# An antibody Fv against a bacterial DUF1801 protein

An aspartate on one of the target's helices stood out in this site, because loops from both antibody chains converged on it. The target was a bacterial DUF1801 domain-containing protein. All structures and outcomes here were computed, and none was tested experimentally.

Target: MSPAPQPHIPEVEAWFATTGDREPDLRAVDALIREHAPHLRPAMSGDMIGYGLIDYRPRSAKETRQLPILSLANQKRHMSLYACAVIDGEYVAELYADRLGSVSCGKSCIRFTRADRLDQAGLAEMLATIDERYARGDTLYG

Starting Fv: VH: DVQLQESGPGLVKPSQSLSLTCTVTGYSIPDALFLNWIRQFPGNKLEWMGYIGNQGYTDYNPSLKSRISITRDTSKNQFFLQLNSVTTEDTATYYCAIMRRRSDYWGQGTLVTVSA VL: DIVLTQSPTIMSVSPGEKVTLTCSASSSVDSNNFYWYQQKPGSSPKVWIYSASKLASGVPARFSGSGSGTSYSLTISSMEAEDAASYFCLQTSLDGWTFGGGTKLELK

Here is the predicted structure of the unmutated complex.
Amino acid sequence: MSPAPQPHIPEVEAWFATTGDREPDLRAVDALIREHAPHLRPAMSGDMIGYGLIDYRPRSAKETRQLPILSLANQKRHMSLYACAVIDGEYVAELYADRLGSVSCGKSCIRFTRADRLDQAGLAEMLATIDERYARGDTLYG
Amino acid sequence: DVQLQESGPGLVKPSQSLSLTCTVTGYSIPDALFLNWIRQFPGNKLEWMGYIGNQGYTDYNPSLKSRISITRDTSKNQFFLQLNSVTTEDTATYYCAIMRRRSDYWGQGTLVTVSA
Amino acid sequence: DIVLTQSPTIMSVSPGEKVTLTCSASSSVDSNNFYWYQQKPGSSPKVWIYSASKLASGVPARFSGSGSGTSYSLTISSMEAEDAASYFCLQTSLDGWTFGGGTKLELK
């Protein structure tokens, strides 16, 4: 049995298997998230990889649900990194919009067609900033 | 209230280094995401020089990259500009700024003249 | 480097008139990375419009921004005396951040 260099739980590995030609790009972004935001543990969140799942219970629900700080999605026309973290009333992805590269950047959504369109240094700083604030117990919800 | 104040020599000789300090009060530098230096030339043209981020990553204007350094001292709530090998073309008003997309904080600016 | 061109360098406008300031880019700029700054004499610049069309904090509603690609504009629906200032466009691409040369807006 060969050692896995970046093991994921089986559900996440199964998700990567569904991503076709985008798998290398999605794995590259996942690797950056895991390297620079290690406190944000990965797990499946619907049809996306969620990182840093926070338990919450909506008022109308009987069961606790999980809300990720980051989500990596494979969508019809692009891939997306959702970052729901807020600092000083502003989404972190919007604060970093000038450092994320040739990508479409919304309030909490970074849309990209290839991983090499992302500025890896800018993305790494954003991820590390989110991770640091999460680890010290800051409230990050938007 | 947030205040930024530039300090340093107002006169520098050609070929020497220009060094400026930005002192920040009312805002903690570890919380600031982008700590910038911007200069304004005679004739009012603005030039972004570079920034340092809250994780220590720097990014510089490509035209200055070979001679600029931006650093910070979070214990003193200060960040710094060093520009090496100056010429008279570096004569400008230098601003430090915390640039946020919806709002920003700028110092008042300090004039630095490069003259023999 | 992306060159931002603002013309004219000085514009004189009567109170109550509509003002349109323009900024042209030498190559395409993502509107999310496009800004306008205001600077009054003796003061530092202030962010005025971000993401091409969104008003910065405290900016009066008479201001608006529009554009995409290589052509952007700032509009004042009705000129007021306090609007007299220099206005600079800024783009923040990873090829290097650049400001336009500015337009000085004067009250007639």

H: and L: mark the binder's heavy and light chains, each numbered sequentially rather than by an antibody scheme. Unprefixed residues, such as that aspartate, D98, belong to the target. Each step was compared with the working design, the best so far.

## CDR-H3 and the acidic residues

Step 1 combined H:P30T+H:M99R. The proline had grazed R133, and the methionine had no lasting contact. What the pair produced was tighter predicted binding, and both were kept. H:T30 brushed R133 and R136, while H:R99 formed a salt bridge with D98. Charge pairing was the likelier cause, though neither replacement was tested alone.

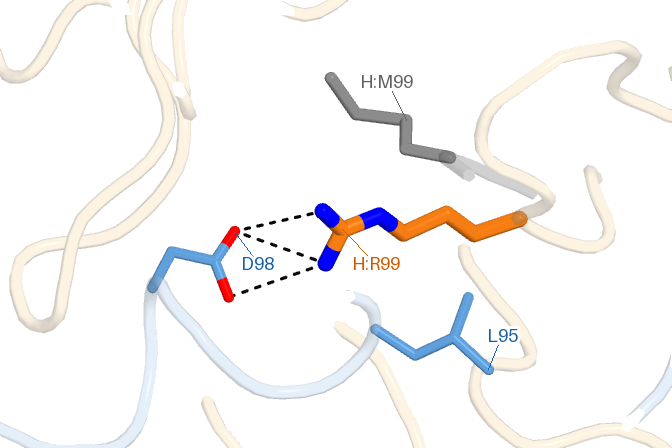
H:M99R near L95 and D98, with the old side chain gray, the new one orange and target residues blue. Dashes in these pictures mark polar contacts in a single prediction; the text goes by what most predictions agree on, which may be fewer bonds.

Step 2, H:R100K, replaced an arginine that only skimmed D88. Predicted binding deteriorated, so arginine stayed. The lysine packed against D88 and formed a salt bridge, while H:Y51 lost its hold on E125. The local contacts did not explain the decline.

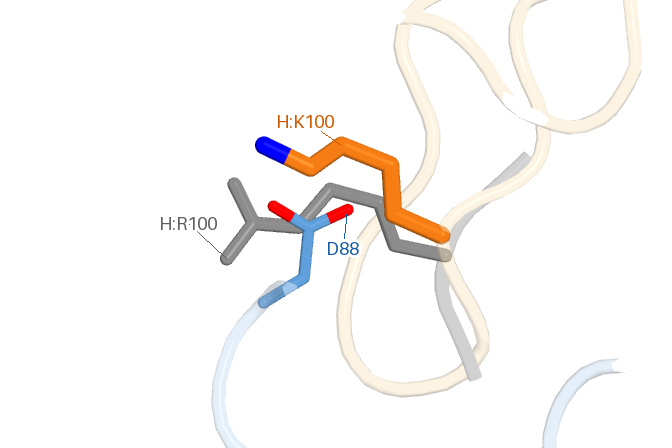
H:R100K beside D88.

## CDR-H2 and the helical face

Step 3, H:D59Y, removed an aspartate that formed a salt bridge with R99. I read the prediction as a gain for binding, and the tyrosine joined the working design. It packed against R99. An aromatic ring can lie along an arginine, and this probably served better than an exposed ion pair competing with water.

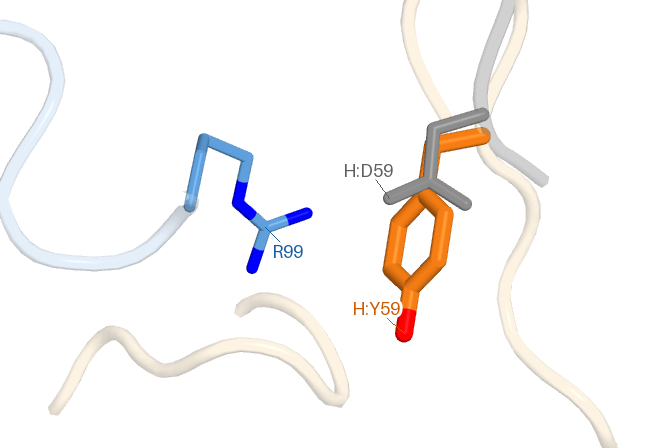
H:D59Y beside R99.

Step 4 was H:D31M+H:Y59F. The aspartate had a salt bridge to R136 and a backbone hydrogen bond to R133, and the tyrosine rested on R99. The takeaway was that predicted binding held steady, and neither was adopted. H:M31 kept only the backbone bond, and H:F59 still packed on R99. Unless the effects cancelled, both the salt bridge and the hydroxyl were dispensable.

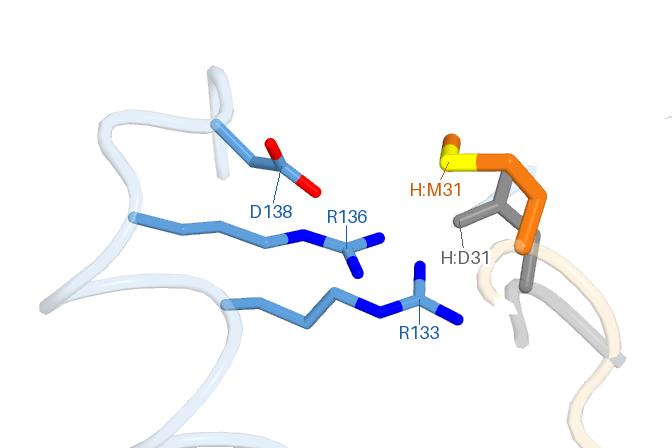
H:D31M with R133, R136 and D138.

Step 5, H:Y57F, altered a ring lying against A121 and E125. The modelled complex seemed about as tightly bound, and tyrosine remained. Phenylalanine packed on A124 and E125, suggesting that the ring did the work here.

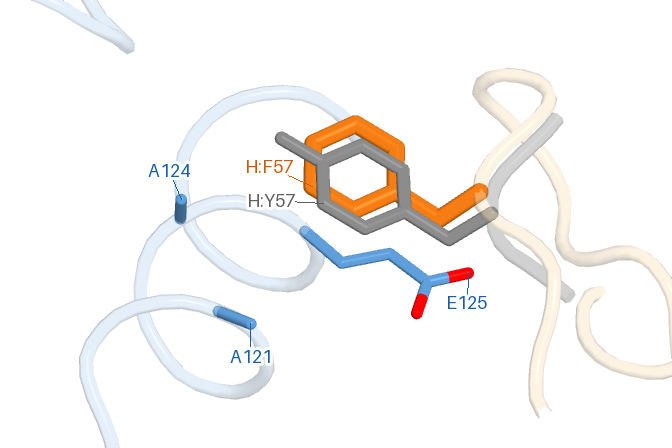
H:Y57F with A121, A124 and E125.

## Around D98 and R99

Step 6 was H:T30P+H:R99L. The threonine had no persistent contact by then, whereas the arginine paired with D98. The result was weaker predicted binding, and both were discarded. Neither new residue engaged the target, and H:R101 lost its salt bridge to E90. This again pointed to a positive charge near D98, although position 30 had again changed too.

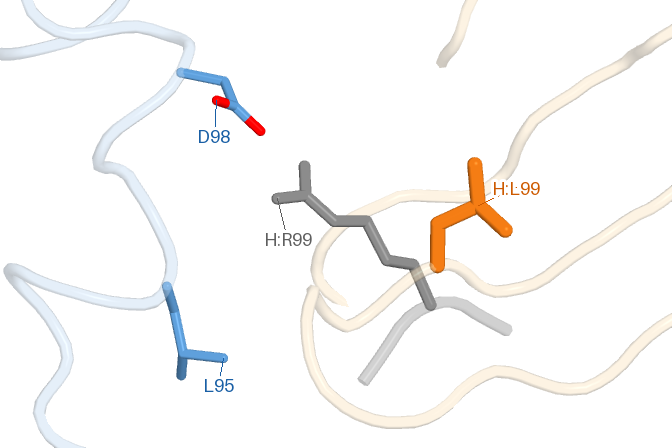
H:R99L with L95 and D98.

Step 7, H:Y51F, took the hydroxyl from a tyrosine packed on R99. Predicted binding deteriorated sharply, so tyrosine stayed. Phenylalanine still packed there, but the H:R101 salt bridge to E90 and the L:L94 backbone bond to D98 disappeared. The hydroxyl had bonded to R99 or E125 in some earlier models, so it may have helped position the binder.

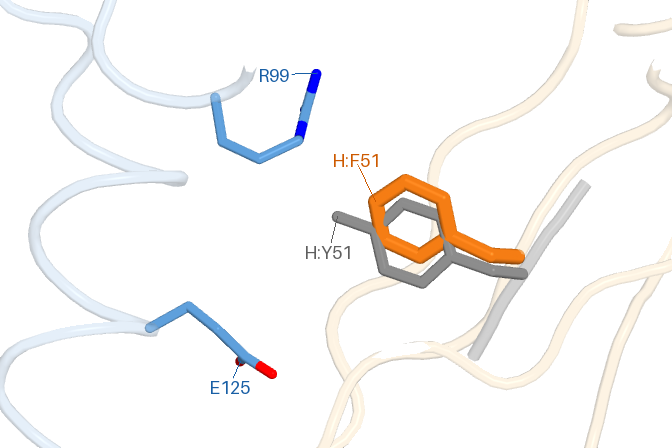
H:Y51F with R99 and E125.

Step 8, L:W97Y, replaced a tryptophan with no steady target contact in the working design. To my eye, the prediction was a non-event for binding, and tryptophan was retained. The tyrosine packed on and hydrogen-bonded to D98 and R99. Those bonds perhaps only repaid the cost of displacing water.

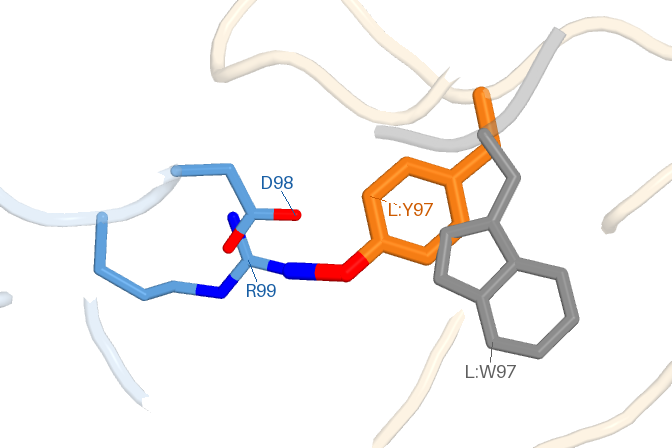
L:W97Y with D98 and R99.

## The L95 and Y96 patch

Step 9 was H:L33T+L:L94Q. H:L33 had packed on L95 and Y96. L:L94 had packed on R99 and D119, with backbone hydrogen bonds to D98 and R99. Here predicted binding deteriorated, and both leucines stayed. H:T33 reached only Y96, while L:Q94 lay against G101 and D119 without the backbone bonds. H:D31 also left R133 and R136 and approached the like-charged D88. Either polar replacement could have shifted the pose.

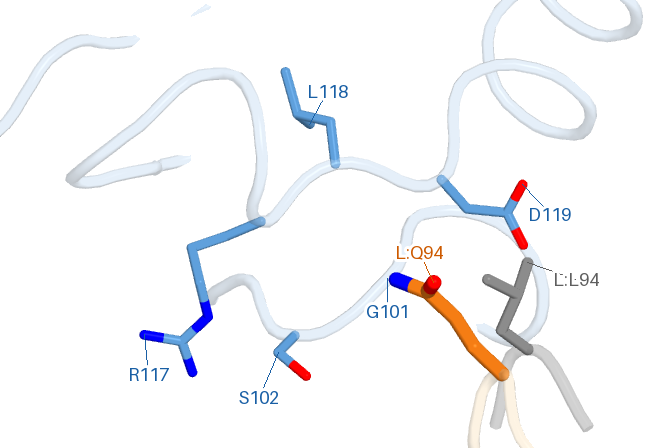
L:L94Q with G101, S102, R117, L118 and D119, the old binder laid onto the new pose.

Step 10, H:L33Y, changed only the leucine on L95 and Y96. The modelled complex seemed far more loosely bound, and the tyrosine was dropped. It kept both contacts and added a hydrogen bond to D88, but H:F34 lost L95 and H:D31 lost R133 and R136. The larger ring probably displaced its neighbours.

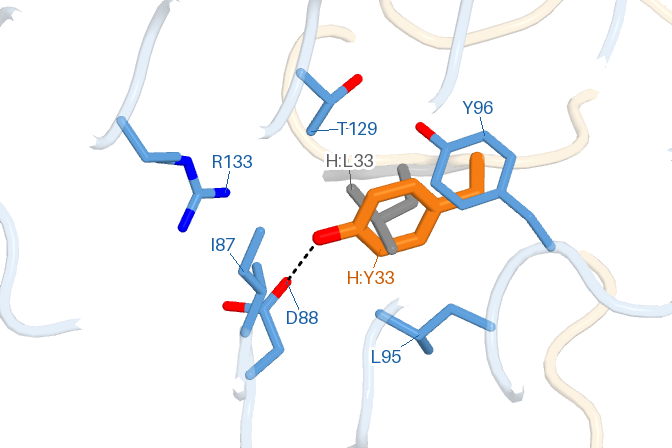
H:L33Y with I87, D88, L95, Y96, T129 and R133.

Step 11, H:L33F+H:F34Y, changed two residues that both rested on L95 and Y96. This produced much weaker predicted binding and was not kept. No reliable pose emerged, so the new contacts were unknown. Crowding would fit step 10, but either replacement could have been responsible.

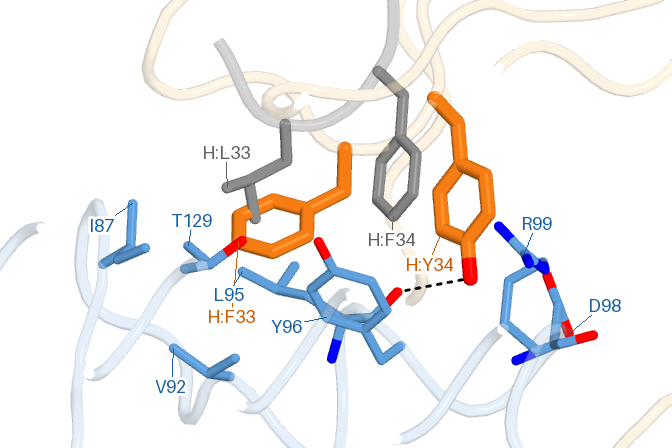
H:L33F+H:F34Y with I87, V92, L95, Y96, D98, R99 and T129.

## The contacts from E90 to R133

Step 12 was H:Y51N+L:S93I. The tyrosine had packed on R99, and the serine had a backbone hydrogen bond to it. Predicted binding fell steeply, and both originals stayed. The binder could not be placed with confidence. Losing H:Y51 was a plausible cause given step 7, though the branched isoleucine might also have disturbed its loop.

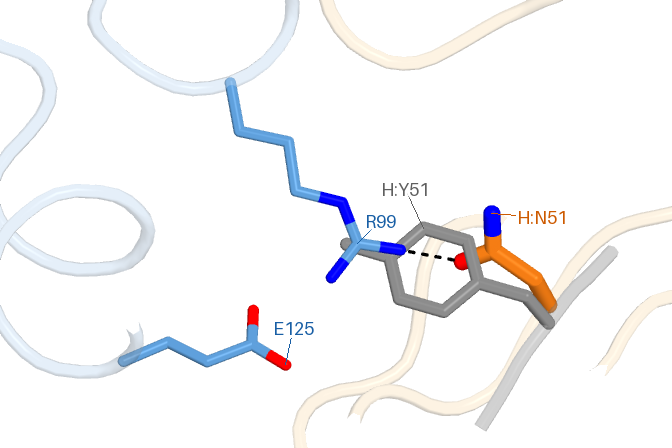
H:Y51N with R99 and E125.

Step 13 was H:R102S+L:G96E. The arginine had packed and formed a salt bridge with E90 and bonded to the G89 backbone, while the glycine grazed R99. I read the prediction as a large loss for binding, and the pair was set aside. The pose was uncertain. Removing a positive charge and adding a negative one probably suited this acidic surface poorly, and the loop may have needed glycine's flexibility.

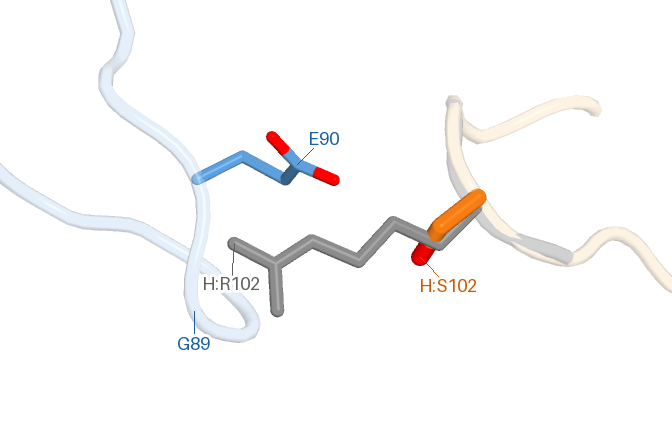
H:R102S with G89 and E90, the variant laid onto the earlier design's pose.

Step 14 was H:R101D+H:R102Y. H:R101 had salt bridges to E90 and E94 and packed on L95, while H:R102 held E90 and G89. Predicted binding deteriorated severely, so both arginines remained. No dependable pose was found. An aspartate facing these glutamates would presumably be repelled, and tyrosine offered no compensating charge.

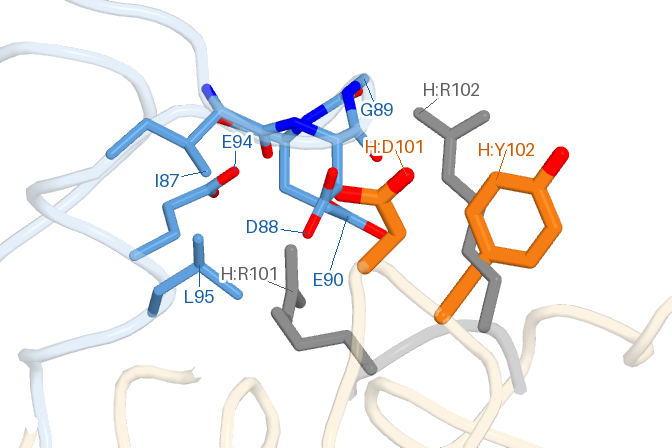
H:R101D+H:R102Y with I87, D88, G89, E90, E94 and L95, the variant laid onto the earlier design's pose.

Step 15 was H:R102M+L:T92P. The arginine had engaged E90 and G89, and the threonine had packed on and hydrogen-bonded to D98. The modelled complex seemed more loosely bound, and neither was adopted. H:M102 kept packing on E90 with a backbone hydrogen bond but no salt bridge, and L:P92 merely packed on D98. Either lost polar interaction might have mattered.

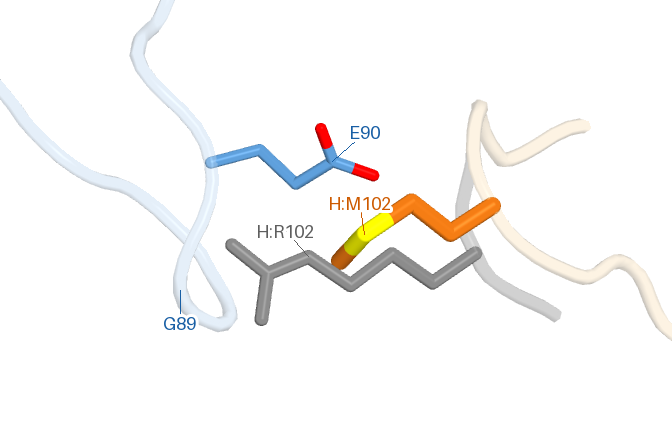
H:R102M with G89 and E90.

Step 16, L:T92R, replaced that same threonine, bonded to D98. It produced tighter predicted binding and entered the working design. The arginine packed on D98 without a salt bridge. H:Y51 gained a hydrogen bond to E125 and H:N54 one to R133, while H:L33 left L95. Extra positive charge near D98 may have helped, as may the resettled heavy chain. The threonine's hydrogen bond was evidently replaceable.

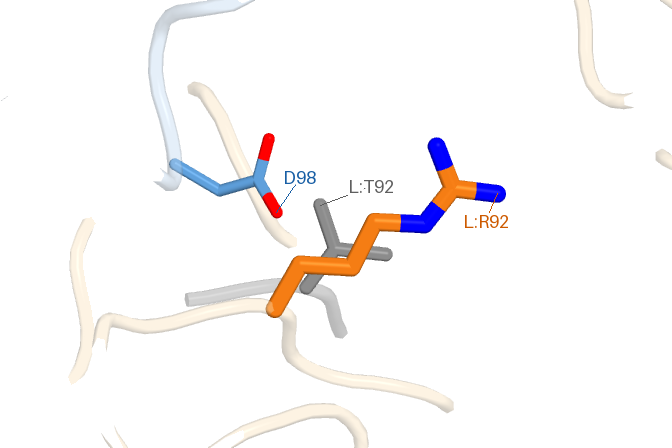
L:T92R beside D98.

Step 17 was H:N54F+H:Y59D. The asparagine had packed on T129 and hydrogen-bonded to E132 and R133, and the tyrosine lay on R99. Predicted binding deteriorated, and both were rejected. H:F54 packed on A128, T129 and E132 without hydrogen bonds, and H:D59 restored the salt bridge to R99. Reversing step 3 probably contributed, so the phenylalanine's own effect remained unclear.

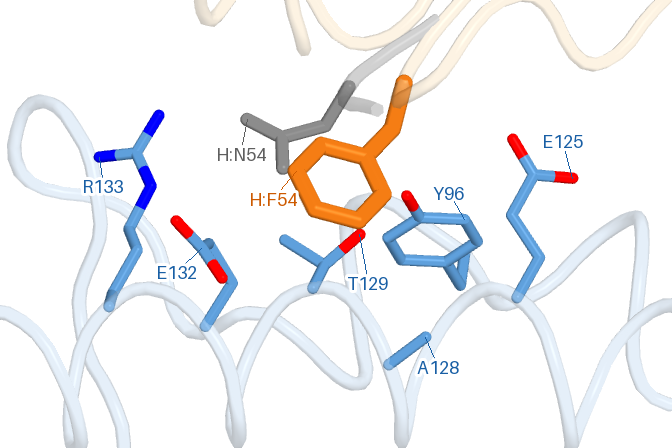
H:N54F with Y96, E125, A128, T129, E132 and R133.

## The interface as a whole

The best design came from step 16 and carried H:P30T+H:D59Y+H:M99R+L:T92R. It was predicted to bind far better than the start, with a confidently modelled interface.

Final Fv: VH: DVQLQESGPGLVKPSQSLSLTCTVTGYSITDALFLNWIRQFPGNKLEWMGYIGNQGYTYYNPSLKSRISITRDTSKNQFFLQLNSVTTEDTATYYCAIRRRRSDYWGQGTLVTVSA VL: DIVLTQSPTIMSVSPGEKVTLTCSASSSVDSNNFYWYQQKPGSSPKVWIYSASKLASGVPARFSGSGSGTSYSLTISSMEAEDAASYFCLQRSLDGWTFGGGTKLELK

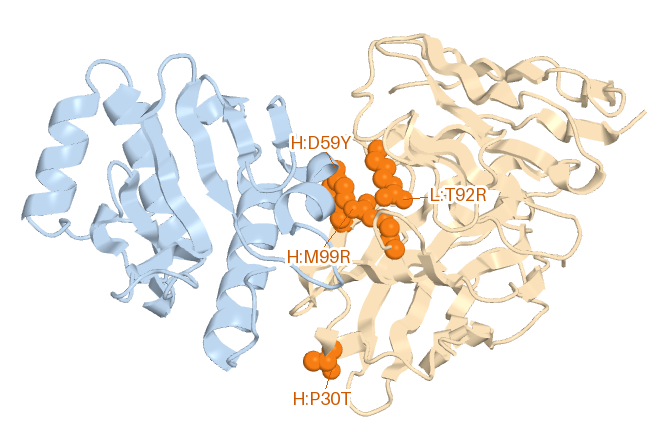
The final complex, with the target pale blue, the binder pale orange and side chains that differ from the start as orange spheres.

The predictions favored positive charge along the target's acidic stretch: H:R99 and L:R92 at D98, H:R101 at E90 and E94, and H:R102 at E90. Of these, only L:R92 was isolated by a single replacement. Arginine also outperformed lysine at H:100.

Around R99 and E125, they favored aromatic rings. Position H:51 needed its tyrosine hydroxyl, whereas H:57 and apparently H:59 accepted phenylalanine. The models also supported keeping H:L33 and H:F34 by the L95 and Y96 patch, L:L94 against R99 and D119, and the polar H:N54 near E132 and R133.

They disfavored bulky rings at H:33, loss of the H:51 hydroxyl, and variants that stripped CDR-H3 of positive charge or brought acids toward E90, E94 and D98. A new hydrogen bond or salt bridge was no guarantee of better predicted binding, especially when neighbouring contacts were lost.